The target is a STAS/SEC14 domain-containing protein from Cytophagales.

Target sequence: MQDTFSNKIVNIGYDAKLQIMRINYKGFGVSELYREAVTKSFEIAYKYLCNRWLITQAEFRGVSPQDSHWLTNEWGPYIAAKYKEKGIARRKTAVVKADNVFTDYIAEKVAEGLQNSEECQFFDNEEAALAWLLA

Starting binder: RSKFEEVSEDFRDGEISLEEAREELGEIVDNHPKANELEKLFDNLMDVVENPDVTNDFAYSNMLFFYKEFIQ

Folding the sequences together gives this model.
């Protein structure tokens, strides 16, 4: 993996072999750390012109509604505009579900709010997510 | 305002303990028409909010999301 970034809640890297972003969330999405994570994810993805994102969140426990609102109303549209400006294909995101049903519902609502900015699907395991993401 | 929202606010403001909030919110969920469907979701909400690393504001935000999505 290239151009890795980590904080208390995330591990991020670019997988050059598959040409995908790998983003693994864990723990609790405290606002400062979560916004750092999504900002770094964009910076790395934009550097590599990468539109295929794999998010794994088995150990993730959620984010605040305030951060969800910011993500859907500000960050998502901003990323989509930057991708269009650079000629990068529309973002395609595969999410491997958490082991917490409530966390998964939050993530699904976020994905609904982002449907104009990306194509997103949820999977029970990484193998299924990768198969869809690379198809 | 619903009872669920009042309990959640009382917890946010430090007027009741998390244990008291869990008991009162749990009773509301148990009496909901969709109680069977909500049981696991509520248990998983409690897994989020009972972690010592979360703030009352973070916990409150998740309680309110649960209310708006599943109770209301």
């Amino acid at each position: 993996m290239q151009d890795t970034f980590s904080n208390k809640i995330v591990n991020i890297g670019y997988d050059a072999k598959l040409q995908i972003m790998r983003i693994n969330y864990k723990g609790f999405g405290v606002s400062e750390l979560y916004r750092e994570a999504v900002t770094k994810s964009f910076e790395i993805a934009y550097k590599y012109l990468c539109n295929r994102w794999l998010i794994t969140q088995a150990e993730f426990r959620g984010v605040s509604p305030q951060d969800s609102h910011w993500l859907t109303n500000e960050w998502g549209p901003y990323i989509a505009a930057k991708y269009k400006e650079k000629g990068i294909a529309r973002r395609k995101t595969a999410v491997v579900k958490a082991d917490n049903v409530f966390t998964d519902y939050i993530a699904e609502k976020v994905a609904e709010g982002l449907q104009n900015s990306e194509e997103c699907q949820f999977f029970d395991n990484e193998e299924a997510a990768l198969a869809w993401l690379l198809a | 305002r619903s009872k669920f929202e009042e309990v959640s606010e009382d917890f946010r403001d430090g007027e009741i303990s998390l244990e008291e909030a869990r008991e009162e919110l749990g009773e509301i969920v148990d009496n909901h028409p969709k109680a069977n469907e909500l049981e696991k979701l509520f248990d998983n909400l409690m897994d989020v909010v009972e972690n010592p690393d979360v703030t009352n504001d973070f916990a409150y935000s998740n309680m309110l999301f649960f209310y708006k999505e599943f109770i209301q």

All structures and binding effects described here, however plausible, are computed predictions and have not been measured.

## Variant 1: position 70

Q: The binder's Phe70, in helix 4, rests against the target's Phe102 and Tyr105. How does changing phenylalanine 70 to tryptophan affect recognition?

A: Predicted recognition suffers, and the starting design remains the incumbent. No reliable bound arrangement emerges. The larger ring may not fit beside these aromatic residues.

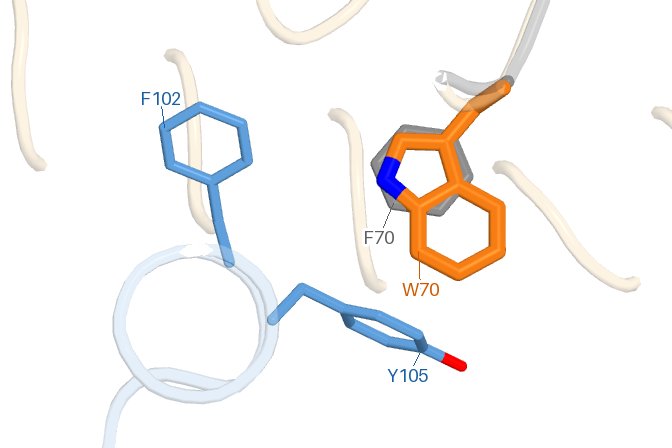
Phenylalanine 70 to tryptophan, overlaid on the earlier pose near Phe102 and Tyr105, with the old side chain gray, the new one orange and target residues blue. These views use one predicted model apiece and draw its polar contacts as dashes; the discussion ignores those that don't recur across predictions.

## Variant 2: positions 66 and 69

Q: In helix 4, Phe66 touches the target's Phe102, and Glu69 forms a salt bridge with its Lys109. Should we expect phenylalanine 66 to histidine, with glutamate 69 to arginine, to change binding?

A: Yes, for the worse, in the prediction, so neither is kept. The binder's placement becomes uncertain. Histidine is more polar than phenylalanine, and arginine could repel Lys109; either might be responsible.

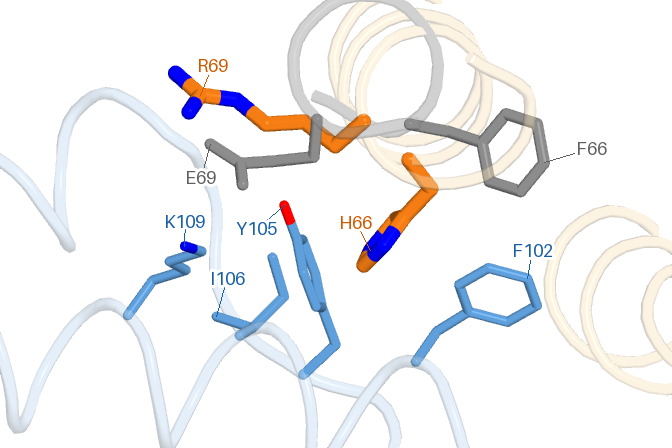
Phenylalanine 66 to histidine and glutamate 69 to arginine, with target Phe102, Tyr105, Ile106 and Lys109.

## Variant 3: position 70

Q: Back to Phe70, against the target's Phe102 and Tyr105: does phenylalanine 70 to tyrosine make the binder bind better?

A: No, it is predicted to bind worse and is dropped. The model finds no dependable pose. Tyrosine adds only a hydroxyl, which suggests that the site prefers a plain nonpolar ring.

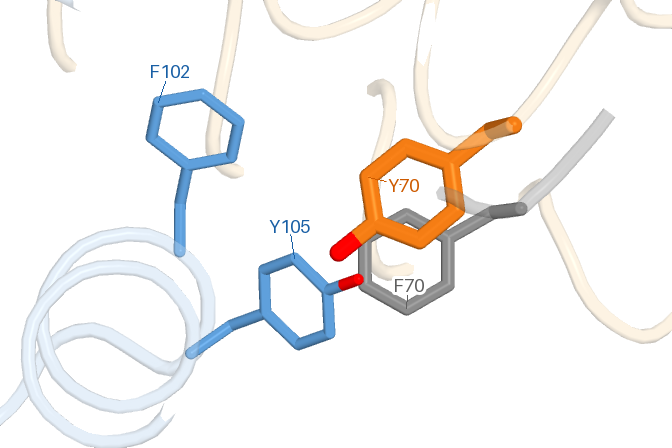
Phenylalanine 70 to tyrosine, beside target Phe102 and Tyr105.

## Variant 4: position 28

Q: The binder's Ile28, in helix 2, has no lasting contact with the target. Is it true that isoleucine 28 to valine would leave binding unaffected?

A: No, predicted binding rises greatly, and this becomes the incumbent. Valine also stays clear of the target, though the binder's Asn44 gains packing against target Val101. The contacts hardly explain so large a gain; perhaps the binder's helices settle differently.

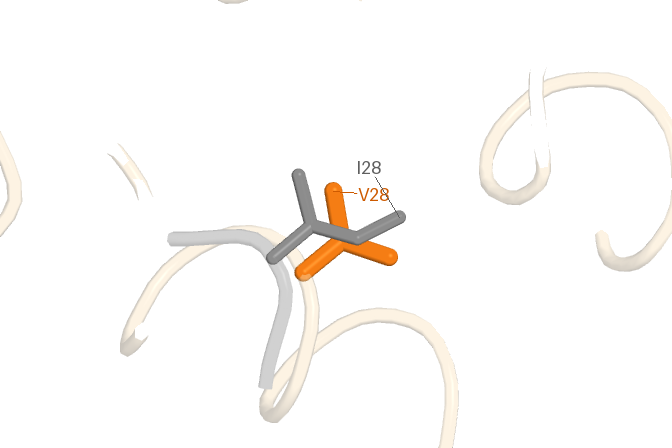
Isoleucine 28 to valine, with no target residue near enough to be drawn.

## Variant 5: positions 62 and 66

Q: Asn62 and Phe66, a turn apart on helix 4, both touch the target's Phe102. Does asparagine 62 to valine, with phenylalanine 66 to valine, strengthen binding?

A: No, modelled binding gets much weaker, and the incumbent stays. No convincing complex forms. Losing the ring at 66 may leave Phe102 poorly covered, though neither substitution is tested alone.

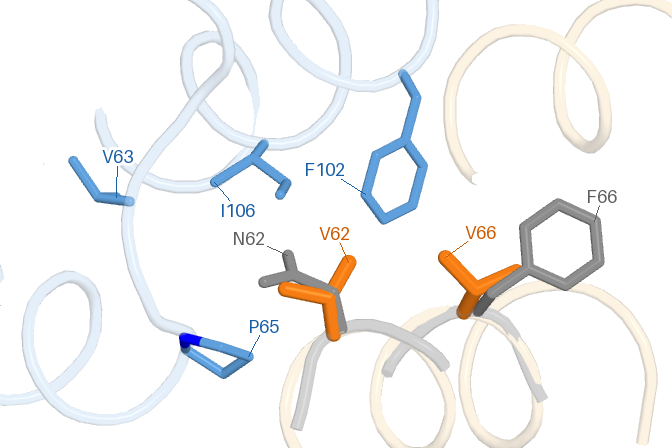
Asparagine 62 and phenylalanine 66 each to valine, overlaid on the earlier pose near target Val63, Pro65, Phe102 and Ile106.

## Variant 6: position 58

Q: Phe58, in helix 4, lies against the target's Val63 and Ser64. What does phenylalanine 58 to valine do to recognition?

A: Predicted recognition improves greatly, giving a new incumbent. Valine touches target Phe28 and Ser64. The binder's Asp47 gains a salt bridge to target Arg61 and a hydrogen bond to Asn100, while its Asn51 eases off Phe28. The smaller side chain probably lets the binder seat better against these loops.

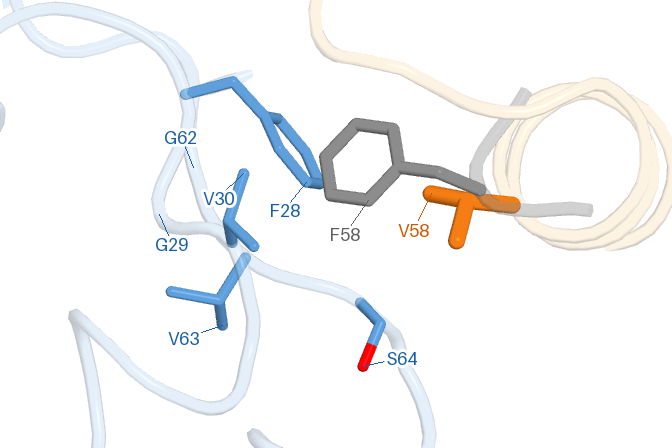
Phenylalanine 58 to valine, among target Phe28, Val30, Val63 and Ser64.

## Variant 7: position 53

Q: Asp53, in a binder loop, forms a salt bridge with the target's Lys8. Should we expect aspartate 53 to glutamine to leave binding intact?

A: No, the prediction is far worse, and aspartate stays. The binder has no trustworthy pose. Glutamine is longer and uncharged, so losing the attraction to Lys8 is a likely cause.

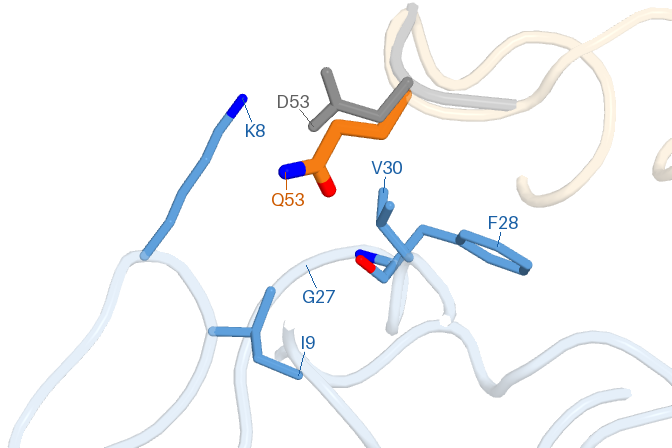
Aspartate 53 to glutamine, overlaid on the earlier pose near target Lys8, Phe28 and Val30.

## Variant 8: positions 40 and 61

Q: Lys40 in helix 3 leans on the target's Val101, and Ser61 in helix 4 on its Pro65. Does lysine 40 to isoleucine, with serine 61 to threonine, improve binding?

A: No, the pair is predicted to bind much worse and is discarded. Threonine still meets Pro65, but isoleucine loses Val101. The binder's Asn44 also stops packing on Val101, and its Glu69 lets go of target Tyr105. Isoleucine may lack lysine's reach, though threonine could share the blame.

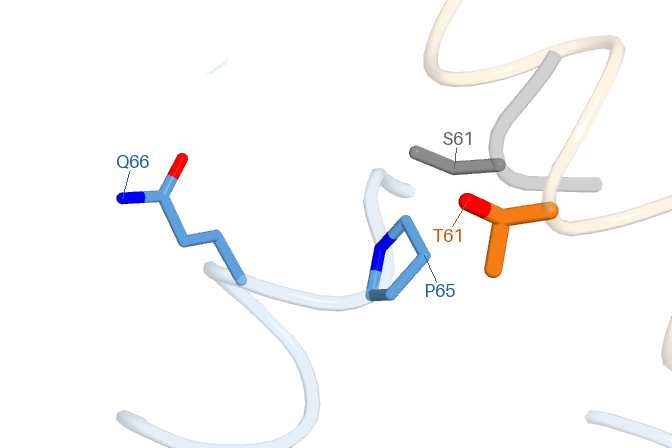
Serine 61 to threonine, beside target Pro65 and Gln66.

## Variant 9: positions 47 and 70

Q: Asp47, in helix 3, bonds with the target's Arg61 and Asn100, while Phe70 now touches its Tyr105. Would aspartate 47 to alanine, with phenylalanine 70 to tyrosine, leave binding unaffected?

A: No, predicted binding drops sharply, and the incumbent stands. The complex cannot be modelled with confidence. Alanine can make neither polar bond, but tyrosine was already unfavorable alone, so alanine's share is unclear.

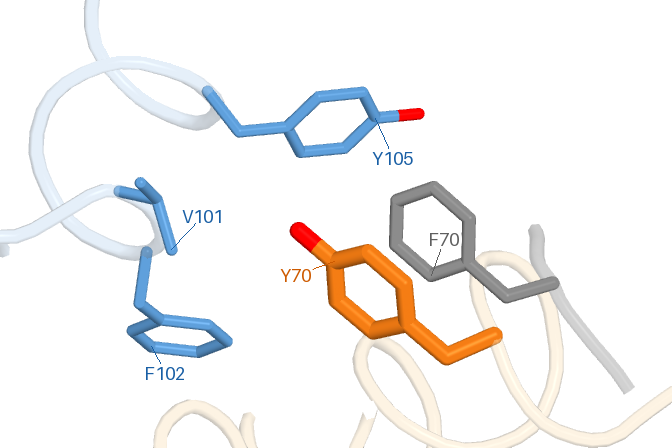
Phenylalanine 70 to tyrosine, with target Val101, Phe102 and Tyr105.

## Variant 10: position 53

Q: Consider again loop residue Asp53, paired with the target's Lys8. Does aspartate 53 to glycine strengthen binding?

A: No, computed binding gets weaker, so glycine is not kept. It only grazes target Val30, although the binder's Val48 gains contact with target Phe102 and its Asn51 with Phe28. As with glutamine, the missing negative charge seems to matter.

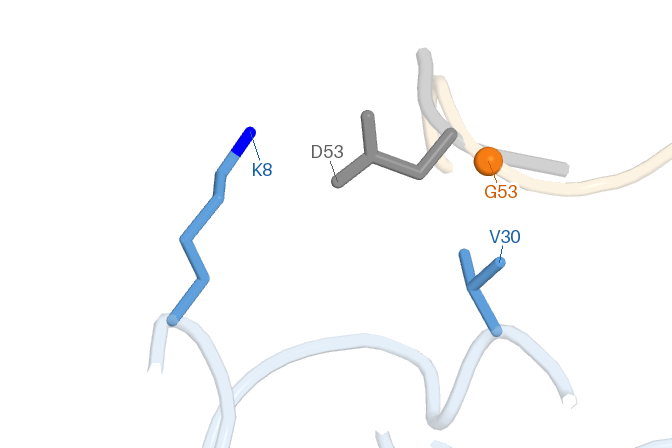
Aspartate 53 to glycine, near target Lys8 and Val30.

## Variant 11: positions 47 and 51

Q: Asp47 bonds with the target's Arg61 and Asn100, and loop residue Asn51 just brushes its Phe28. How do aspartate 47 to leucine and asparagine 51 to leucine together affect recognition?

A: Predicted recognition suffers badly, and both are set aside. Leu47 hardly reaches Arg61, while Leu51 lies against target Gly27, Phe28 and Arg61. Other packing appears, but the binder's Lys40 and Leu41 leave target Val101, and its Asn44 loses a backbone hydrogen bond to Asn100. The new packing may come at the cost of displacing helix 3.

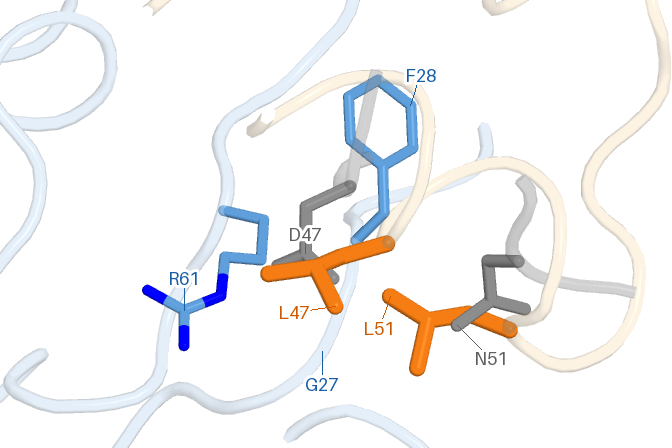
Aspartate 47 and asparagine 51 each to leucine, with the old binder overlaid on the new pose near target Gly27, Phe28 and Arg61.

## Variant 12: positions 47 and 70

Q: With Asp47 engaging the target's Arg61 and Asn100, and Phe70 its Tyr105, should we expect aspartate 47 to asparagine and phenylalanine 70 to glutamine to change binding?

A: Yes, much for the worse in the model, so the incumbent holds. No credible pose results. Removing a charge and an aromatic ring together leaves either as a possible cause.

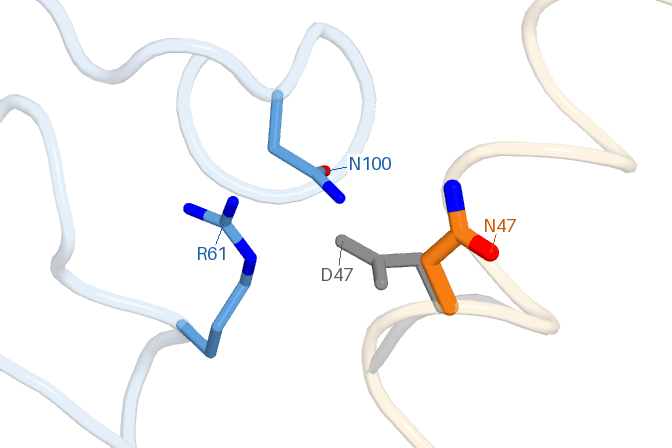
Aspartate 47 to asparagine, overlaid on the earlier pose near target Arg61 and Asn100.

## Variant 13: position 66

Q: The binder's Phe66 sits against the target's Phe102. Does phenylalanine 66 to lysine make it bind better?

A: No, it is expected to bind far worse and is rejected. Its placement is again unresolved. Lysine brings charge to a nonpolar patch near target Lys109, and as with histidine and valine, the lost phenyl ring probably matters.

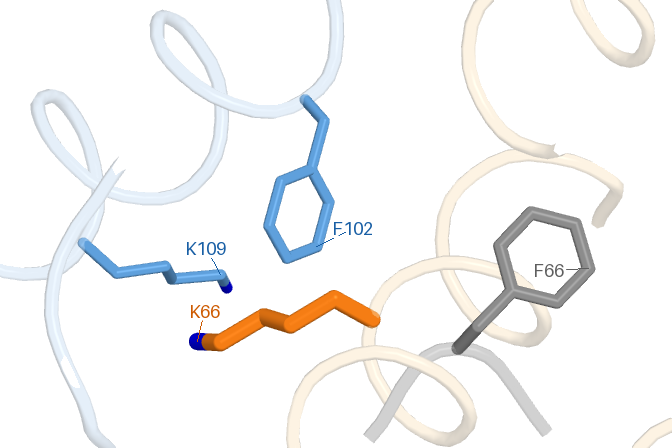
Phenylalanine 66 to lysine, with target Phe102 and Lys109.

## Variant 14: position 69

Q: The binder's Glu69 now both packs against and hydrogen bonds to the target's Tyr105. Is it true that glutamate 69 to valine would leave binding unaffected?

A: No, predicted binding falls steeply, and glutamate is retained. Valine still touches Tyr105 but cannot make the hydrogen bond, and the binder's Asn44 loses its packing on target Val101. Nonpolar contact alone appears insufficient here.

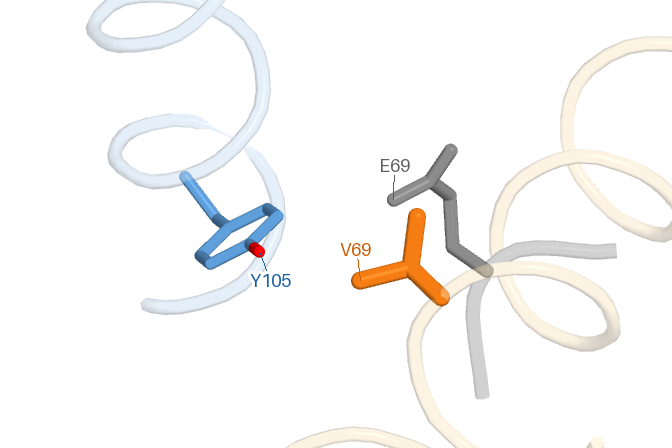
Glutamate 69 to valine, beside target Tyr105.

## Variant 15: position 40

Q: The binder's Lys40 rests on the target's Val101. Does lysine 40 to glutamine strengthen binding?

A: No, modelled binding gets much weaker, so lysine stays. Glutamine scarcely meets Val101 and the binder's Asn44 stops packing there, though its Phe65 gains contact with target Lys109. Like isoleucine, glutamine lacks the long hydrocarbon stem that seems to cover Val101.

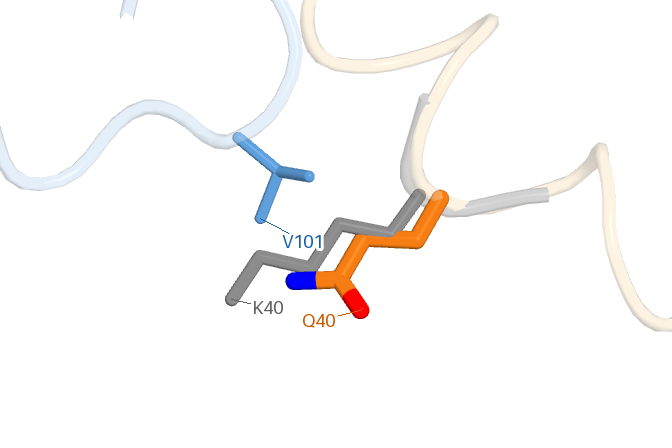
Lysine 40 to glutamine, beside target Val101.

## Variant 16: position 65

Q: Phe65, in helix 4, nestles against the target's Phe102, Tyr105 and Ile106. What is the effect of phenylalanine 65 to arginine on recognition?

A: Predicted recognition suffers, and the incumbent is unchanged. Arginine keeps Ile106, touches target Pro65 and hydrogen bonds to Ser68, but abandons both aromatic partners. The new bond apparently cannot repay the lost ring packing.

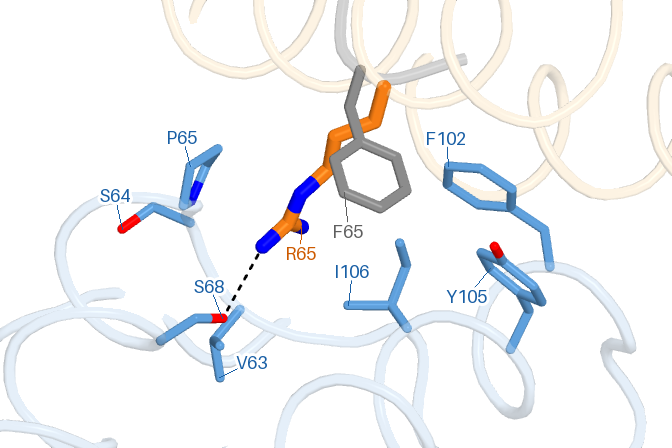
Phenylalanine 65 to arginine, among target Pro65, Ser68, Phe102, Tyr105 and Ile106.

## Variant 17: positions 51 and 62

Q: The binder's Asn51 skims the target's Phe28, and its Asn62 touches Phe102. Should we expect asparagine 51 to histidine, with asparagine 62 to leucine, to change binding?

A: Yes, for the better in the prediction, and both are kept. Histidine settles against Phe28, and leucine spans target Pro65 and Phe102. Fuller cover of these nonpolar surfaces may outweigh the loss of binder Asp47's bonds to Arg61 and Asn100, though neither substitution can be credited alone.

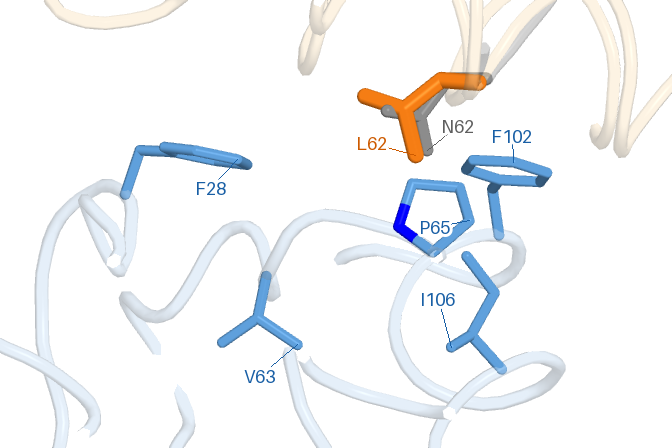
Asparagine 62 to leucine, among target Phe28, Val63, Pro65, Phe102 and Ile106.

## What this target wants

The best design overall is this last variant, predicted to bind far better than the start. It carries isoleucine 28 to valine, phenylalanine 58 to valine, asparagine 51 to histidine and asparagine 62 to leucine.

Final binder: RSKFEEVSEDFRDGEISLEEAREELGEVVDNHPKANELEKLFDNLMDVVEHPDVTNDVAYSLMLFFYKEFIQ

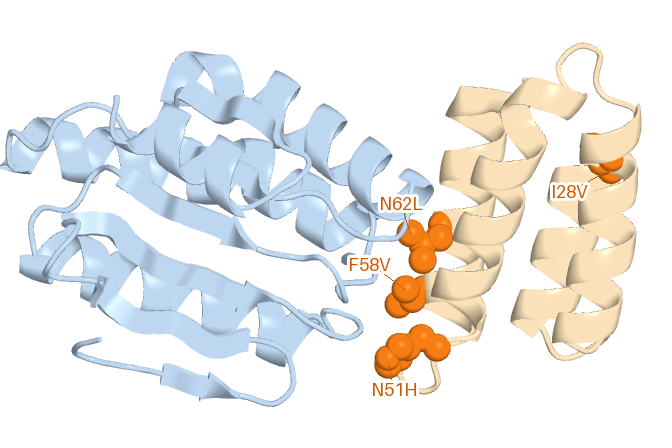
The final complex, target pale blue and binder pale orange, with side chains that differ from the start as orange spheres.

The predictions favor nonpolar cover for the target's Phe102, Tyr105 and Ile106, supplied by phenylalanines at binder positions 65, 66 and 70, with Leu45 and Leu62 alongside. Around the target's Phe28, they favor a compact valine at 58, accompanied by Val48, His51 and Val54. Away from the interface, valine is preferred to isoleucine at 28.

The favored design also keeps Asp53 for the target's Lys8, Glu69 for Tyr105, and Lys40, Leu41 and Asn44 at Val101, with Asn44 hydrogen bonding there and to Asn100. The case for Asp47 is less certain: it is never changed alone, and the best design does without its bonds.

The predictions argue against enlarging Phe70, making the helix 4 phenylalanines at 65, 66 and 70 polar or charged, shortening Lys40, or removing the acids at 53 and 69.